Researcher: The target is large ribosomal subunit protein uL5 from unclassified Candidatus Micrarchaeota: MREILIDKVTVNIGVGTGGEALENAEKLLSELTGVKPVRTLAKKRNPVFKLRPGMEIGVKATLRKGKAEEFLKKAFASKKNTIPASAFDNMGNFSIGVKEYIDFPGAKYNPKIGMFGFDVCVTLRRRGYRVSRRKIAKSKIGKKHRITKEEAMEFVKNKFGVTIEGG

The starting nanobody, numbered sequentially like the target, is: ELQLVESGGGLVQAGGSLTVSCAASGSIGNMVIFGWSRQAPGKERELVAEITRTGSTNYADTVKGRFTISRDNAKNTLYLQMNSLKPEDTAMYYCAALRIVSRTGDFTSYWGQGTQVTVSG

Computed backbone of the complex, before any changes:
């Protein structure tokens, strides 16, 4: 039986500016995730917002295994364990927007940091073929295989008890 | 789709005050910064004020202490209060919004059509 697993959870804060706001977002993300974030660089110029390629405009942190699962449970709780079907893409990945970090379980408002939201992006994967346990490598159907939107929604419902709206 | 429509521009005497407004319709969700830019004849567009969705503000040095950006989330409306206006403030004023694509660091900006502010005297 091929099992769907969480490959990673990527937590992102877009800031759009550098300086203190970016430092605060970095601190928040470190505190929320327990890992050191990396800074996201602008890919192109925007003269109105004074953005240039290579400028630091956001932060992200990647969580795997148990940390990813723990974080994702809290993210679902922040949305009252209800997410729309539109959050899922055609590759079986999905995202959760947390509008204000104070909605995240355990987070407290810090006036020095201010208020940010963040996006929780979940990448799913398949475990290799397991049922017949062949000593030969991956089964003939077990090449890299995409997860459908419907399979991802069913996985989330079963594993986390989340309600999917619109489907 | 996000749409931004400015209003409130006009002719005003130097030293006067004027408020311009930007009505936002459509999907506002993941916009991280709203702002006002301006473009005077023959010059490049410049950002004059920005406000994050949580209320933090930033201003160009040329307008600090004279301009105040604010937003009304219930009406999805962005405001720029302009006081102590000078002839050099004459420009087309554009409402703008910035969305950051959270996975990659790419971004998308949205613009209104602009509203003219002319300061005489």

Modeller: All structures and binding changes here are computed predictions, not measurements.

Researcher: What does I33M/S102A/S109N do to the binder's affinity?

Modeller: It raises predicted affinity and becomes the baseline. In CDR3, A102 trades a hydrogen bond to target D119 for packing on target N12 and a backbone bond to T40. N109 still bonds to target N46 and adds V48, while CDR1's M33 keeps target F49 but loses G16. No substitution can be credited alone.

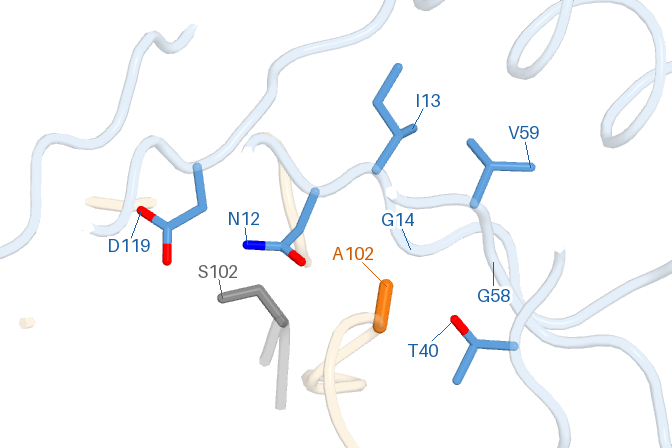
S102A near target N12, T40 and D119, with the old side chain gray, the new orange and target residues blue. These views use one predicted model apiece and draw its polar contacts as dashes; only those that persist from model to model count as bonds in the text.

Researcher: Could F34W/R53W/I100M cost the binder some grip?

Modeller: No, the modelled grip stays about the same, so the baseline stands. CDR2's W53 loses a hydrogen bond to target G14, M100 moves from target I57 to N12, I13 and G14, and position 34 still only grazes target F49. The pose shifts, and gains may offset losses.

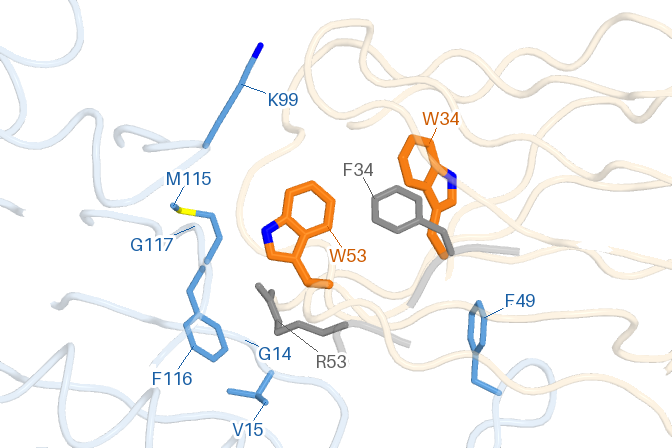
R53W and F34W near target G14, F49 and F116.

Researcher: Does G29N/V32Y/G105Q make it bind better?

Modeller: No, it is predicted to bind worse, and cannot be placed reliably. In the baseline, binder V32 lies against target G14, V15 and G16, and binder G105 pairs backbones with target K43. Larger side chains may not fit, though no contacts confirm that.

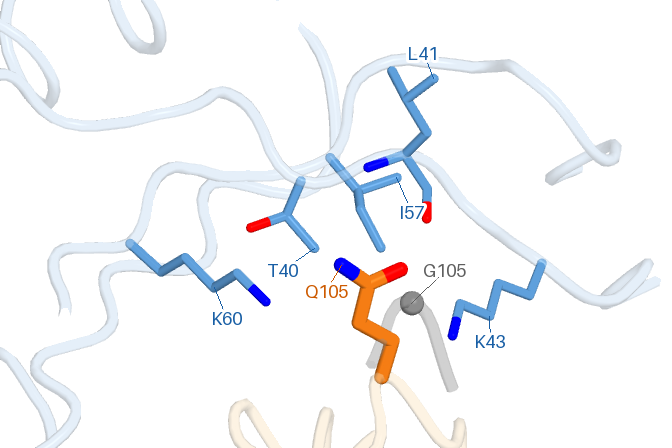
G105Q near target T40, L41 and K43.

Researcher: Is S27I/G29A/T54S favourable or unfavourable for binding?

Modeller: Neither; it is predicted to be neutral and is dropped. CDR1's A29 reaches target K99, but I27 and S54 make no lasting contact, and binder R53 loses its bond to target G14.

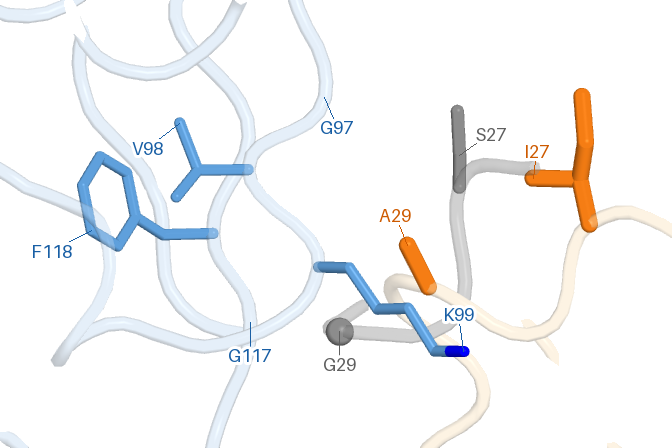
G29A and S27I near target G97, K99 and G117.

Researcher: What does F107I in CDR3 do to affinity?

Modeller: Nothing meaningful in the prediction, so F107 stays. Isoleucine gives up the ring's packing against target K44 and N46, while binder L47 and E50 pick up target K50 and F49, perhaps compensating.

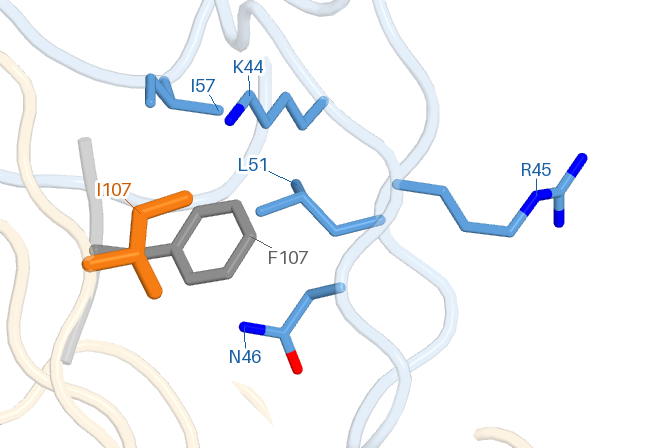
F107I near target K44, N46 and L51.

Researcher: Could L98V loosen the grip?

Modeller: No, the computed grip holds, and the baseline is unchanged. The shorter CDR3 side chain keeps target F49 but loses L51, suggesting that the latter contact is dispensable here.

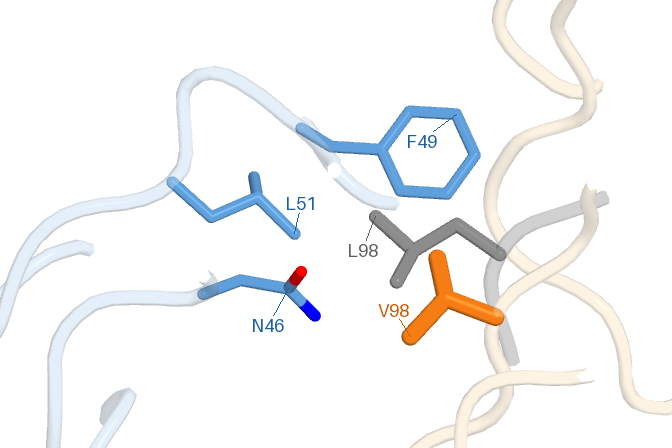
L98V near target N46, F49 and L51.

Researcher: Does F107T improve binding?

Modeller: No, predicted binding stays about the same, so it is not kept. Threonine replaces packing on target K44 and N46 with a hydrogen bond to N46. Again, the aromatic ring appears unnecessary.

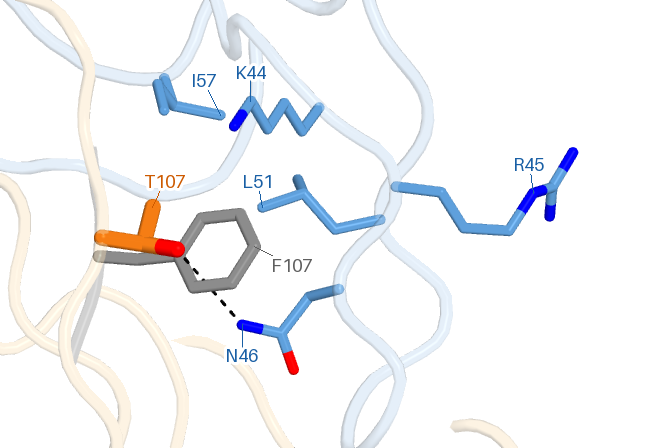
F107T near target K44 and N46.

Researcher: Is N30M/T52D/T54I favourable or unfavourable?

Modeller: Favourable in the prediction, making it the baseline. CDR1's M30 exchanges a hydrogen bond to target D119 for packing on G97 and F118. In CDR2, two largely idle positions engage: D52 hydrogen-bonds to target T17, and I54 rests against target E20, A21 and F116. Nonpolar side chains plausibly suit those phenylalanines, but the three effects are inseparable.

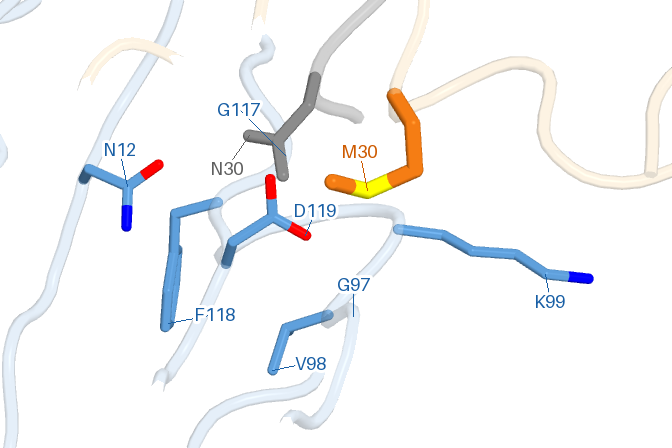
N30M near target G97, F118 and D119.

Researcher: What does V32A in CDR1 do to affinity?

Modeller: It raises predicted affinity and is carried forward. Valine touches target G14, V15 and G16; alanine touches only V15, while binder M33 gains target T17. A smaller side chain may let the loop settle against this glycine-rich stretch.

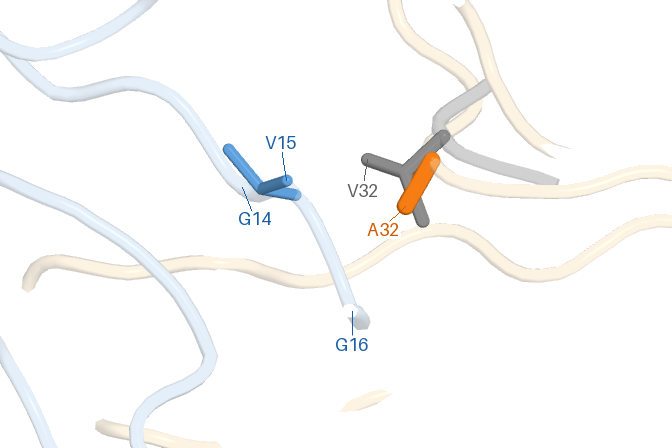
V32A near target G14, V15 and G16.

Researcher: Could G26Q/A32F/F107Y cost some grip?

Modeller: Yes, the modelled grip loosens greatly. F32 covers target G14 to G16, but binder M30, M33 and R53 lose target F118, T17 and F116 respectively. Q26 finds no stable partner, and Y107 bonds to the backbone of target R45. Bulk at 32 is a plausible, unisolated cause.

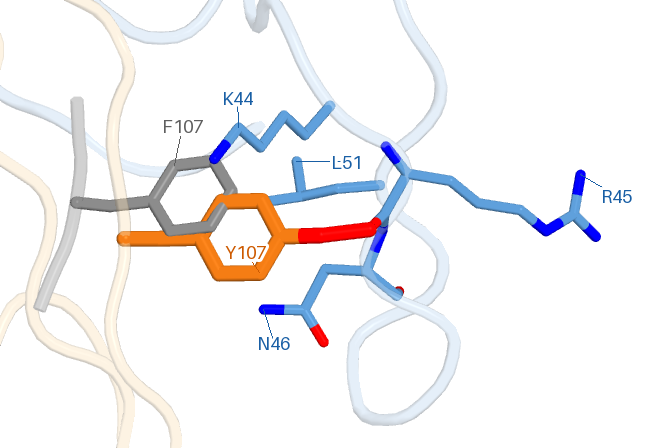
F107Y near target K44, R45 and N46.

Researcher: Does R103N in CDR3 make it bind better?

Modeller: Yes, predicted binding goes up, giving a new baseline. Asparagine keeps target T10 and N12, loses C121 and adds a backbone hydrogen bond to N12. The shorter, neutral residue may sit more comfortably on this strand, near positively charged target K60.

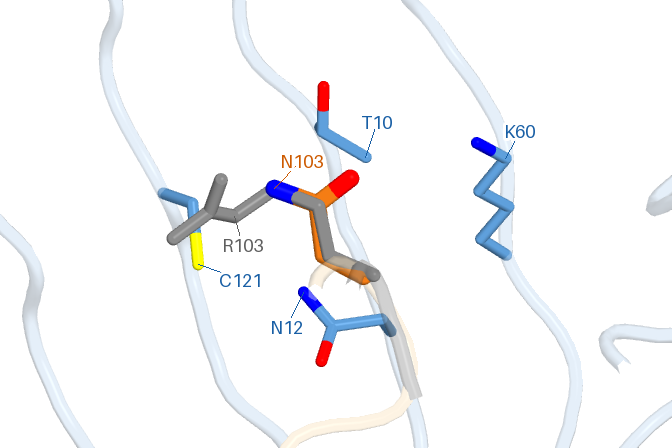
R103N near target T10, N12, K60 and C121.

Researcher: Is I28M/M33L/F107L favourable or unfavourable?

Modeller: Favourable, as computed, and all three are kept. L33 holds target F49 and swaps T17 for G16. L107 retains only target L51, while position 28 still lacks a steady contact. Binder S27, E50 and L98 gain target K99, F49 and L51 respectively, so the benefit may lie in the surrounding fit.

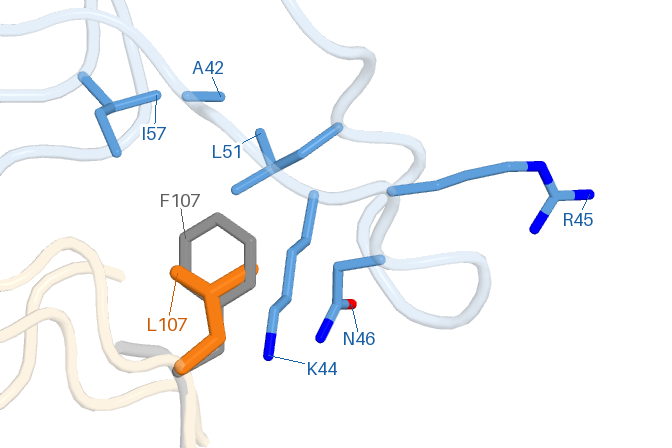
F107L near target K44, N46, L51 and I57.

Researcher: What does R53Q/R99K/L107T do to affinity?

Modeller: Predicted affinity holds steady, as does the baseline. Q53 preserves the contacts with target G14 and F116 and adds M115. K99 keeps the salt bridge to target D119, and T107 trades target L51 for a bond to N46. Retaining those first interactions may explain the tolerance.

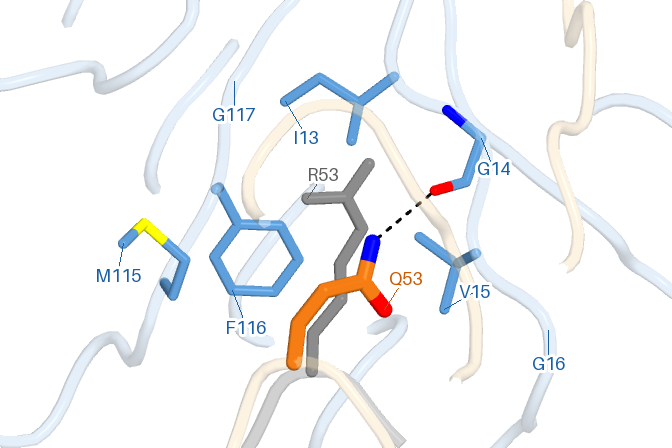
R53Q near target G14, M115 and F116.

Researcher: Could A32S/D52L/N103T weaken the grip?

Modeller: Yes, the predicted grip is far weaker. L52 cannot make aspartate's hydrogen bond to target T17, and T103 loses the backbone bond to target N12. S32 gains a bond to target G14, but those losses may outweigh it.

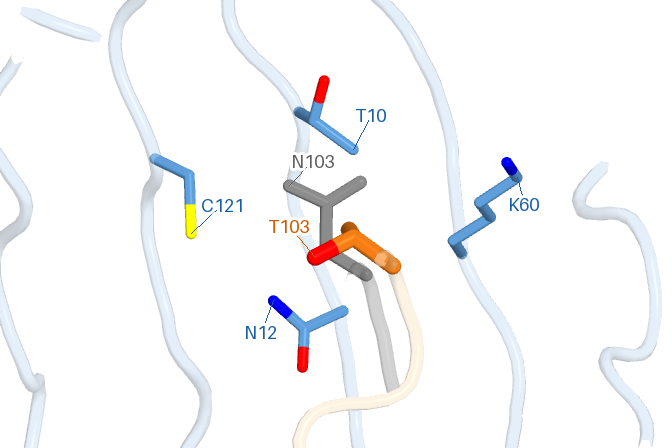
N103T near target T10, N12 and K60.

Researcher: Does M30D/A96W/N109I improve binding?

Modeller: No, it is expected to bind far worse. D30 forms a salt bridge with target K99, but abandons F118 and sits near the like charge of D119. I109 loses the bond to target N46. In CDR3, W96 still touches target F49 while binder L33, L47 and E50 lose it, suggesting crowding.

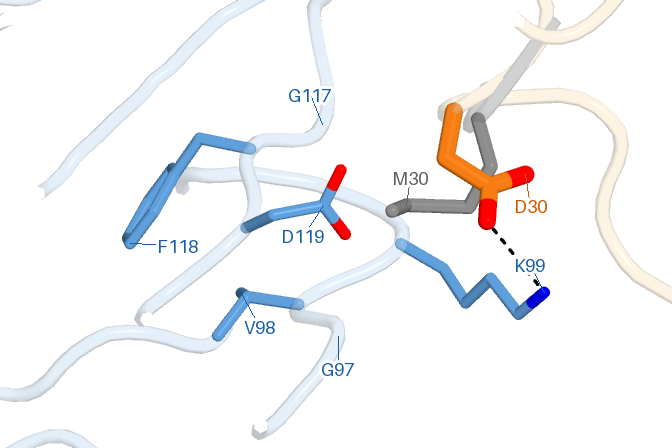
M30D near target K99, F118 and D119.

Researcher: Is G29E/N103D/N109D favourable or unfavourable?

Modeller: Unfavourable in the prediction. D103 gains a salt bridge to target K60, but E29 approaches the negative target E100, and D109 loses its bond to target N46 and only brushes V48. Repulsion and lost contact probably outweigh the bridge.

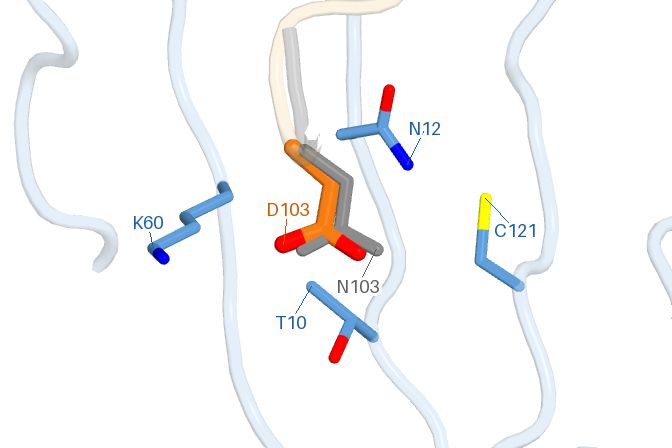
N103D near target T10, N12 and K60.

Researcher: Which design comes out best?

Modeller: The one carrying I28M/N30M/V32A/I33L/T52D/T54I/S102A/R103N/F107L/S109N, which has a confidently modelled interface and is predicted to bind far better than the start: ELQLVESGGGLVQAGGSLTVSCAASGSMGMMALFGWSRQAPGKERELVAEIDRIGSTNYADTVKGRFTISRDNAKNTLYLQMNSLKPEDTAMYYCAALRIVANTGDLTNYWGQGTQVTVSG

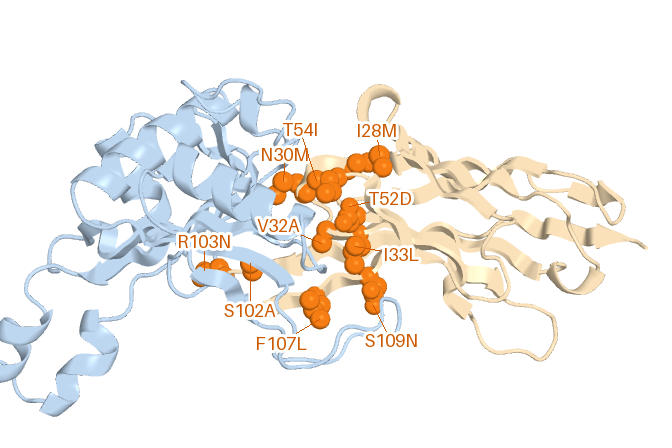
The final complex, with the target pale blue, the binder pale orange and changed side chains as orange spheres.

Researcher: What does this target want from a binder?

Modeller: The predictions most clearly favour a small alanine at binder 32 against target V15, and asparagine over arginine at 103 beside target N12, since each helps alone.

From combined substitutions, they favour nonpolar binder M30 and I54 on target F118 and F116, and hydrogen-bonding D52 and N109 facing target T17 and N46. Binder L33, L47, A96 and L98 surround target F49, and either arginine or lysine at 99 pairs with target D119. Binder positions 53 and 107 tolerate variety.

The predictions argue against bulk at binder 32 or 96, acidic residues at 29 or 30, and losing the hydrogen bonds at 52, 103 or 109, though each warning rests on trials with several substitutions.